Client: A methionine lies on a strand of my target, among leucine and isoleucine side chains and near a lysine. The protein is a cupin domain-containing protein from Gimesia, possibly just one domain of it.

Target: MAIPHAESGTIIKIDPLKQKLSETKTHTLAKTDKLEIIRLVMKKGKEISPHSSPGPITVQCLEGRVQFSTQGKDLDMVPGNLTFLNGGETHSVKAIEDSSLLLTLQIMKH

Starting nanobody: QVQLVESGGGLVQAGGSLRLSCAASGSISLVMSTGWYRQAPGKQRELVAAIDLFGDIEYADSVKGRFTLSRDNAKNTVYLQMNSLKPEDTAVYYCNVKSSYNYWGQGTQVTVSS

The two are predicted to dock like this:
Amino acid sequence: MAIPHAESGTIIKIDPLKQKLSETKTHTLAKTDKLEIIRLVMKKGKEISPHSSPGPITVQCLEGRVQFSTQGKDLDMVPGNLTFLNGGETHSVKAIEDSSLLLTLQIMKH
Amino acid sequence: QVQLVESGGGLVQAGGSLRLSCAASGSISLVMSTGWYRQAPGKQRELVAAIDLFGDIEYADSVKGRFTLSRDNAKNTVYLQMNSLKPEDTAVYYCNVKSSYNYWGQGTQVTVSS
């Protein structure tokens, strides 16, 4: 079941999913032609292989713990931590615990 | 701007093999799913195989054990190795990338003769 995208100017709730993590999949919270906001849900041990986005991104840990790797270094991200990257910067993610992250990405047309 | 180019389709005898490839051009945001769907005449398009952003692969029951999906991130390319092909595998095979948008290739015909 697809989760409805938020309308502009409305509240998006990003509270930790807690027990609901195990039954929740990664999904888009809001999307326009220029911006996408995603809750990324990762079970412990899951990884996203090295990749880059064409536009800038932010990554915020909402719950759990992840290792965010970029620019030759590993960042240990816990709830309340946020990092950002410019477009084209390579990164990867490994869930150390069951986690959810808030991703905001700029959509770039080519 | 984003283009998906399929290749590797064709005519093959039952029991034979084909390898499909799909190369993506252009910059694509976070990719949620990449894979292959197929559509035989008069039927709905159905999932064949897809790999998610974590590298986990889903196969349709009808192809499990015969088809293998793989990905080469350096080339932005996914491959579908199709072994032990059957006449019922005859279809147009479409590459699909689910990201900020849902992208489709033009399709490549696979025909399996008995």

Consultant: That is target M42. Numbering is sequential along each chain, without an antibody scheme. All structures and binding effects here are predictions, not experimental findings.

Initially, the binder's CDR2 sets L53 against target L40 and I48, and F54 against those plus M42 and K46, while D56 forms a salt bridge with K46. In CDR1, M32 meets target T26 and I38. In CDR3, S100 hydrogen-bonds to target K31 and E36, and Y101 rests on I107.

Client: Each mutant is built on the best design so far, the incumbent, and compared with it. What does S27→Q + I28→L do in CDR1?

Consultant: Predicted binding is essentially unchanged, so the starting design stays. Q27 keeps target P54 and adds H110, while position 28 still only grazes S52 and P54. Binder Y101 gains target K31 and F54 loses L40, so gains and losses may cancel.

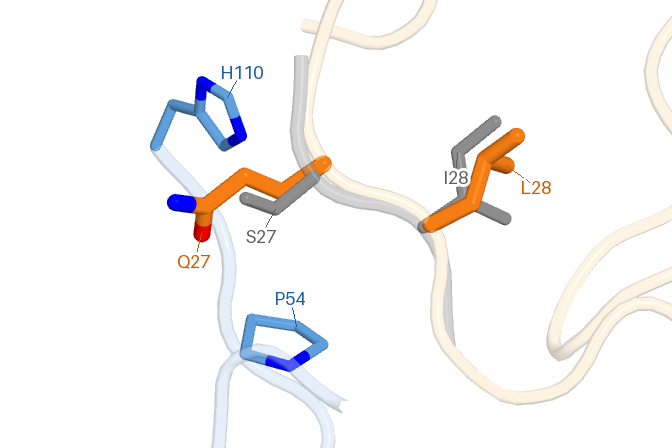
S27→Q + I28→L near target P54 and H110, with old side chains gray, new ones orange and target residues blue. The close-ups each come from a single predicted structure, whose polar contacts are dashed; only those that persist from model to model count as bonds in the text.

Client: And F54→L + Y101→D?

Consultant: Predicted binding is weaker. The smaller L54 keeps target M42 and I48 but loses L40 and K46. D101 gives up I107 and hardly reaches K31 or K109, and binder S100 loses its bond to E36. Losing either ring could be responsible.

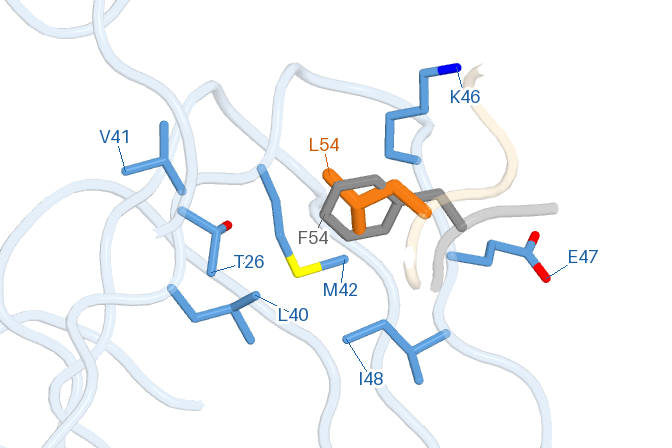
F54→L beside target L40, M42, K46 and I48.

Client: What about L53→V + F54→Y?

Consultant: The modelled interface deteriorates sharply. No reliable pose emerges, so contacts cannot show whether the shorter valine or the added hydroxyl disturbs this largely hydrophobic patch.

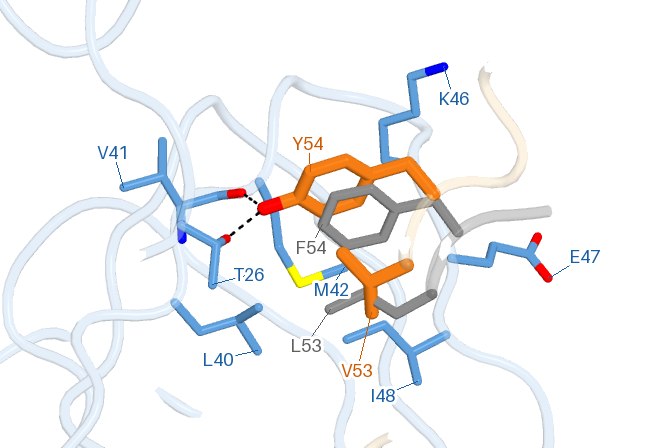
L53→V + F54→Y near target L40, M42 and I48.

Client: L30→I + V31→I, in CDR1?

Consultant: It performs about equally in silico and is not kept. Position 30 trades target H51 for L105, position 31 still has no stable partner, and binder L53 loses L40.

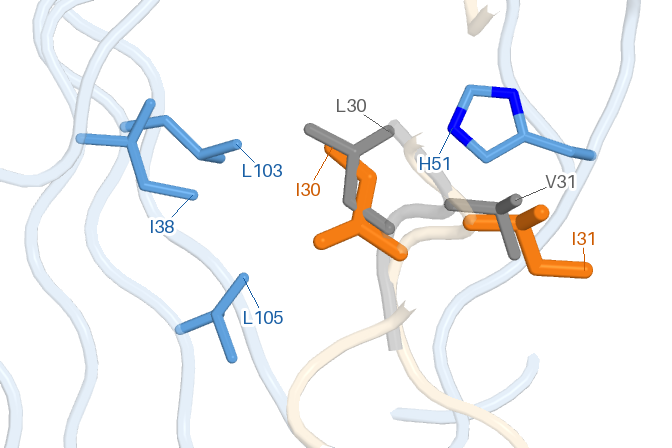
L30→I + V31→I near target I38, H51, L103 and L105.

Client: How does S27→G + M32→F fare?

Consultant: Predicted binding is stronger, making this the incumbent. F32 retains target T26 and I38 and adds H27, plausibly because a flat ring covers the strand surface well. G27 leaves P54 for the fringe of K31 as the pose shifts.

Binder S29 now hydrogen-bonds to target E36, L30 moves from H51 to I38, and S100 switches its backbone bond from K31 to H5. F54 loses L40. Either mutation could drive this rearrangement.

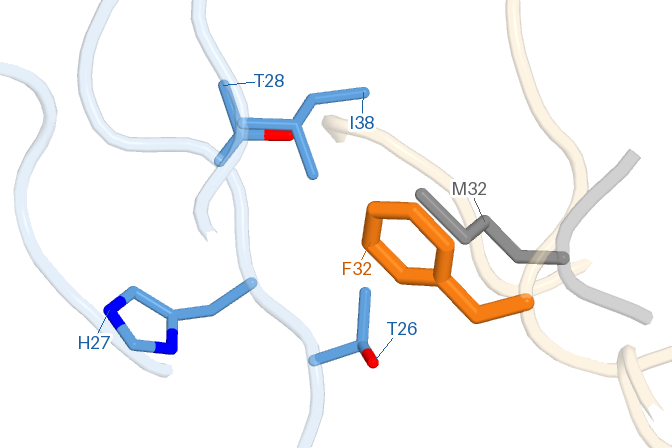
M32→F beside target T26, H27, T28 and I38.

Client: What happens with F32→I + L53→I?

Consultant: It underperforms badly in silico, with no dependable pose. Both side chains stay hydrophobic but now branch next to the backbone, so shape may matter as well as greasiness.

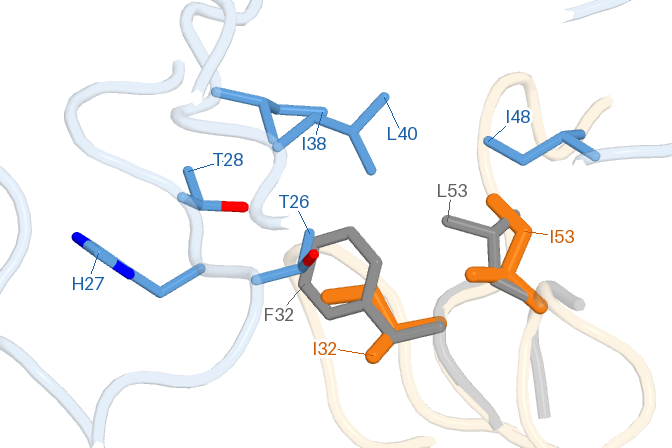
F32→I + L53→I near target T26, H27, I38 and I48.

Client: And S29→D + F32→Y?

Consultant: The pair is predicted to impair binding. D29 gains a salt bridge with target K31, but replaces serine's hydrogen bond to E36 with a close approach of like charges. Y32 keeps the ring contacts and adds a hydrogen bond to T28. Repulsion, or the cost of burying a hydroxyl, may outweigh those gains.

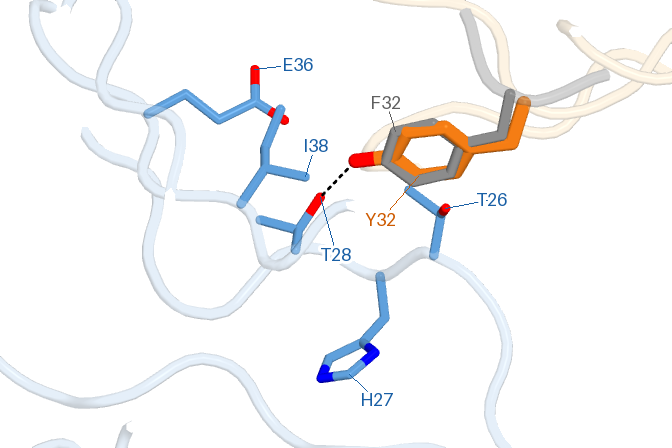
F32→Y beside target T26, H27, T28 and I38.

Client: L53→V + N102→V?

Consultant: Predicted binding is much weaker. The pose shifts, yet V53 still meets target I48, and CDR3 position 102 has no lasting contact before or after. The contacts leave the size of this loss unexplained.

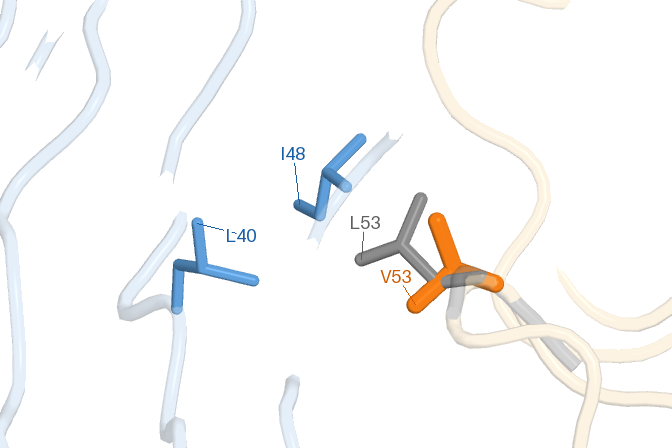
L53→V near target L40 and I48.

Client: What of L30→M + K98→E?

Consultant: The modelled interface improves, and both mutations carry forward. M30 keeps target I38 and extends to L103, as suits a long, flexible hydrophobic chain. CDR3 position 98 makes no consistent contact with either charge, though an indirect contribution is possible.

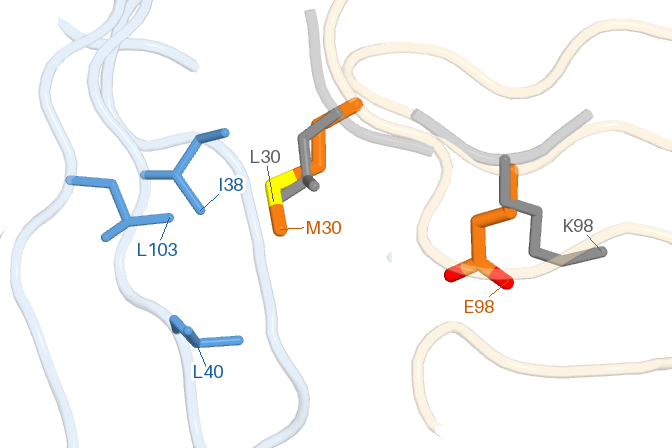
L30→M + K98→E with target I38, L40 and L103.

Client: F32→L + S100→V?

Consultant: The modelled interface deteriorates severely, leaving no trustworthy pose. In the incumbent, S100 bonds to target H5 and K31 and nestles against T28. Valine removes its hydroxyl while leucine removes the ring at 32, and either could matter.

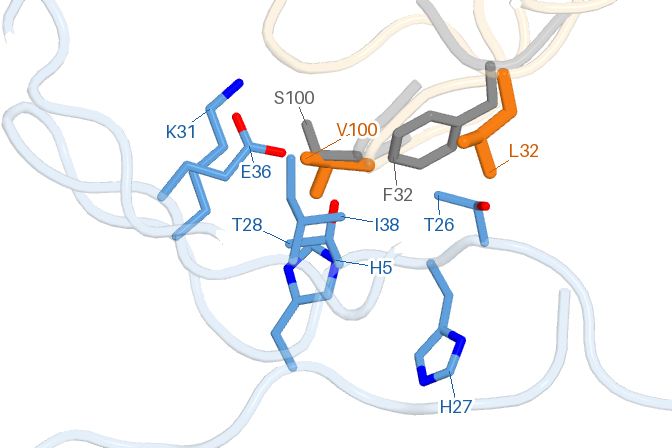
F32→L + S100→V laid onto the earlier pose, near target H27, T28, K31 and I38.

Client: And F54→N + S100→Q?

Consultant: Predicted binding is far weaker, and the pose is again uncertain. Asparagine is probably a poor partner for target M42 and I48, and glutamine, although polar, may be too long for serine's place.

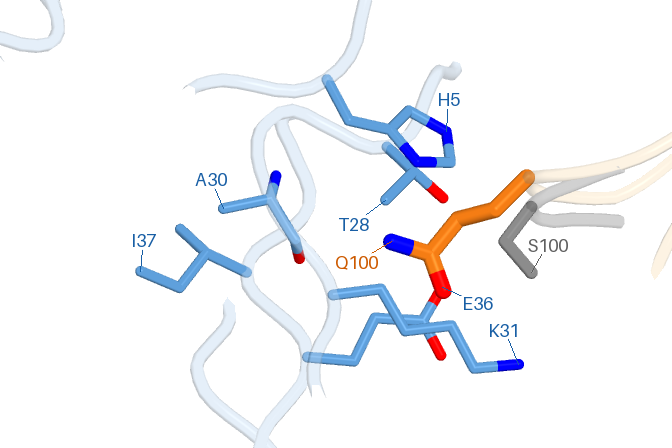
S100→Q laid onto the earlier pose, near target H5, T28, K31 and E36.

Client: How about L53→P + S100→G?

Consultant: It underperforms heavily in silico. L53 in the incumbent spans target T26, L40 and I48, whereas proline only skims E47 and I48. G100 exchanges serine's contacts for a backbone bond with target I3. In the shifted pose, binder V31 takes up T26 and I38, but S29 loses E36 and M30 abandons I38 and L103 for H51.

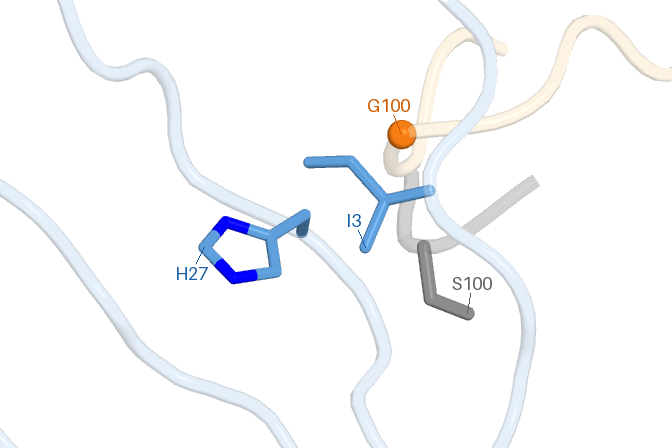
S100→G near target I3 and H27, with the old binder laid onto the new pose.

Client: F32→Y + S100→V?

Consultant: This is predicted to impair binding greatly. Y32 hydrogen-bonds to target T28 but loses I38. V100 lies against H5, T28 and K31 without serine's hydrogen bonds, which suggests that simply filling this space is insufficient.

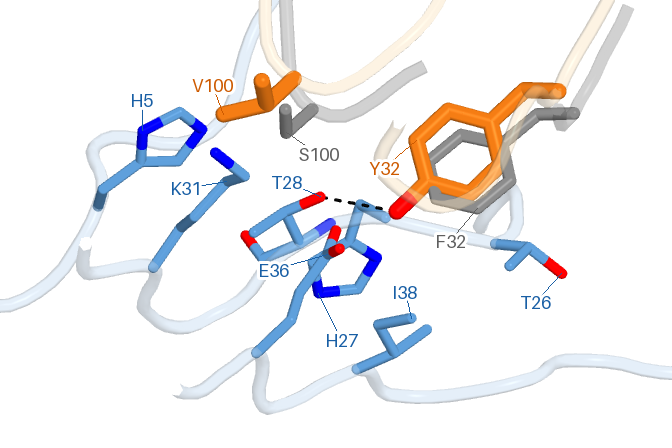
F32→Y + S100→V among target H5, H27, T28, K31 and I38.

Client: What does T34→M + S99→A do?

Consultant: It outperforms the incumbent in silico and replaces it. CDR1 position 34 has no persistent target contact either way, and A99 in CDR3 merely brushes target T28. Binder G27 gains a backbone hydrogen bond to K31. The benefit may be indirect, through loop positioning.

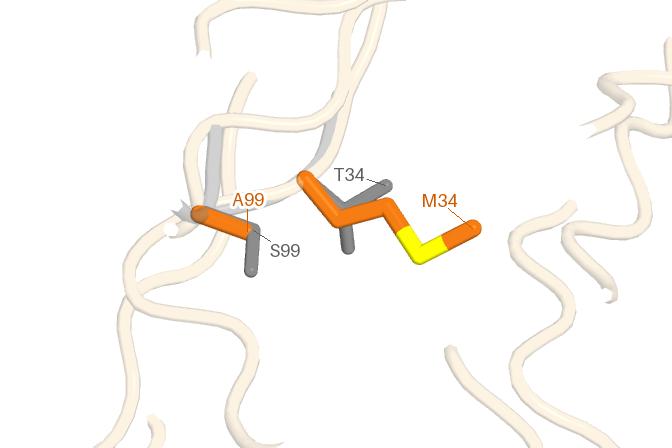
T34→M + S99→A, with no target residue close enough to draw.

Client: F32→L + L53→T?

Consultant: Predicted binding is much weaker. L32 keeps target T26 but loses H27 and I38, while T53 keeps I48 but loses T26 and L40. Both smaller side chains seem to leave hydrophobic surface uncovered.

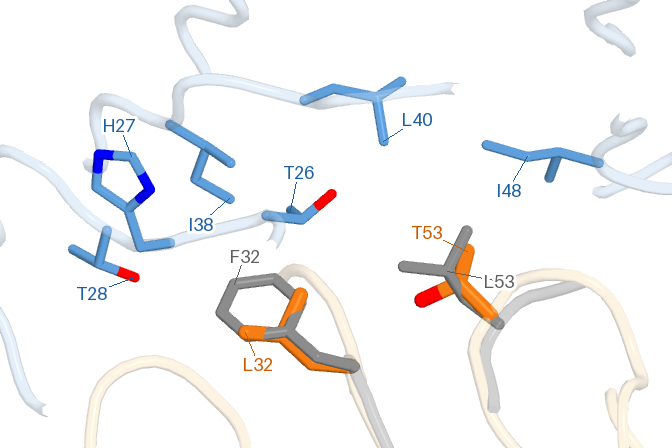
F32→L + L53→T near target T26, H27, I38, L40 and I48.

Client: And G27→E + F32→H?

Consultant: The modelled interface deteriorates markedly. E27 forms a salt bridge with target K109 in place of the backbone bond to K31. H32 holds T26 and H27 but loses I38, so a smaller, polar ring may be a poor substitute.

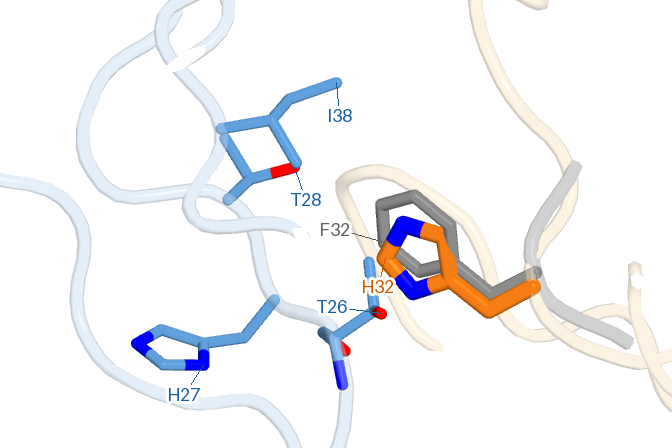
F32→H beside target T26, H27, T28 and I38.

Client: What about S29→Y + F54→W?

Consultant: It underperforms by a wide margin in silico. Y29 leaves target E36 to lie against I38, S53, I57 and L105 and hydrogen-bond to H51, while W54 adds L40. However, binder M30 loses I38 and L103, and G27 loses K31. Y101 picks up K31, but the added bulk appears to displace more useful contacts than it supplies.

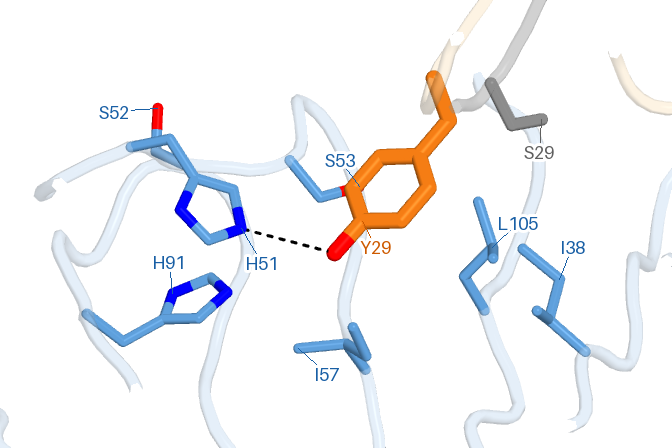
S29→Y among target I38, H51, S53, I57 and L105.

Client: F54→R + S100→V?

Consultant: Predicted binding is far weaker, with no convincing pose. Arginine would bring positive charge near target K46 and a hydrophobic patch, and valine again removes serine's hydroxyl. Their effects cannot be separated.

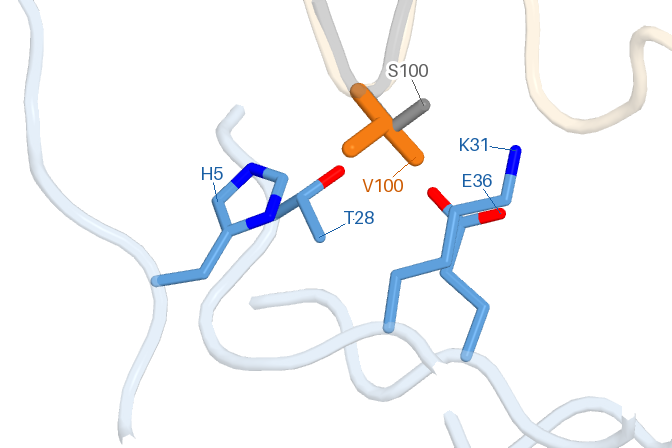
S100→V laid onto the earlier pose, near target H5, T28, K31 and E36.

Client: And S29→Y + F54→L?

Consultant: The pair is predicted to impair binding severely. L54 preserves the contacts with target M42, K46 and I48. Y29 trades E36 for P54, I107 and a bond to the M108 backbone, and binder G27 again loses K31. That casts suspicion on the tyrosine without clearing the leucine.

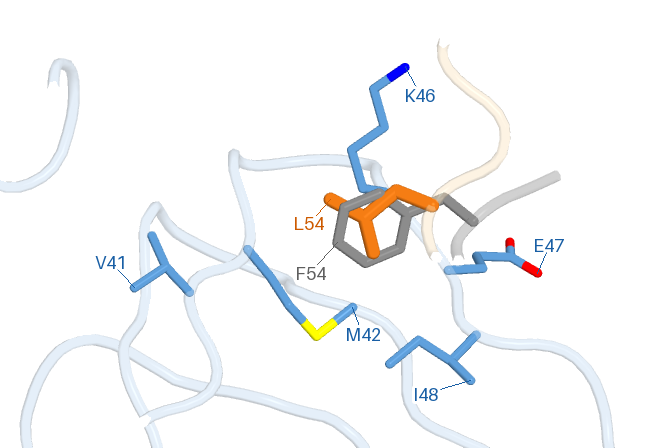
F54→L beside target M42, K46 and I48.

Client: Which design comes out best overall?

Consultant: The one carrying S27→G + L30→M + M32→F + T34→M + K98→E + S99→A. Its predicted binding is far stronger than the starting design's, and its interface is modelled with confidence.

Final nanobody: QVQLVESGGGLVQAGGSLRLSCAASGGISMVFSMGWYRQAPGKQRELVAAIDLFGDIEYADSVKGRFTLSRDNAKNTVYLQMNSLKPEDTAVYYCNVEASYNYWGQGTQVTVSS

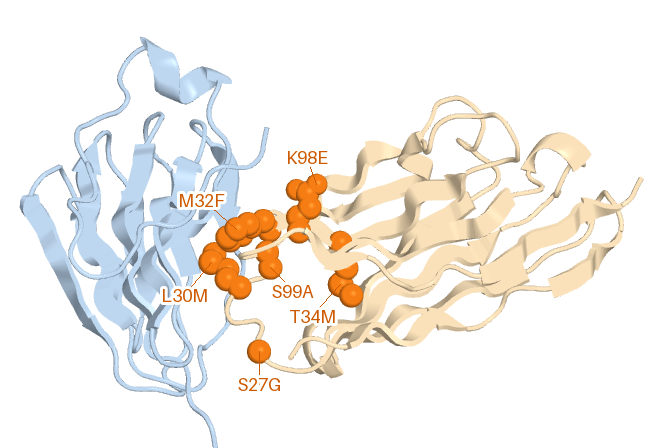
The final complex, with the target pale blue, the binder pale orange and side chains that differ from the start as orange spheres.

Client: So what does this target want from a binder?

Consultant: The predictions favor hydrophobic side chains of the right shape across its strands: binder F32 on target T26, H27 and I38, M30 on I38 and L103, L53 on T26, L40 and I48, and F54 on M42, K46 and I48.

Around these, they favor small residues that hydrogen-bond: the G27 backbone to target K31, S29 to E36, and S100 to H5 and K31. Binder D56 pairs with K46 and Y101 rests on H5, though the need for D56 is untested.

They disfavor shortening or rebranching L53, replacing F32, F54 or S100, and putting bulk or negative charge at position 29. Because mutations come in pairs, each of these preferences is an inference. An extra salt bridge or hydrogen bond is no guarantee of stronger predicted binding, particularly when it displaces existing contacts.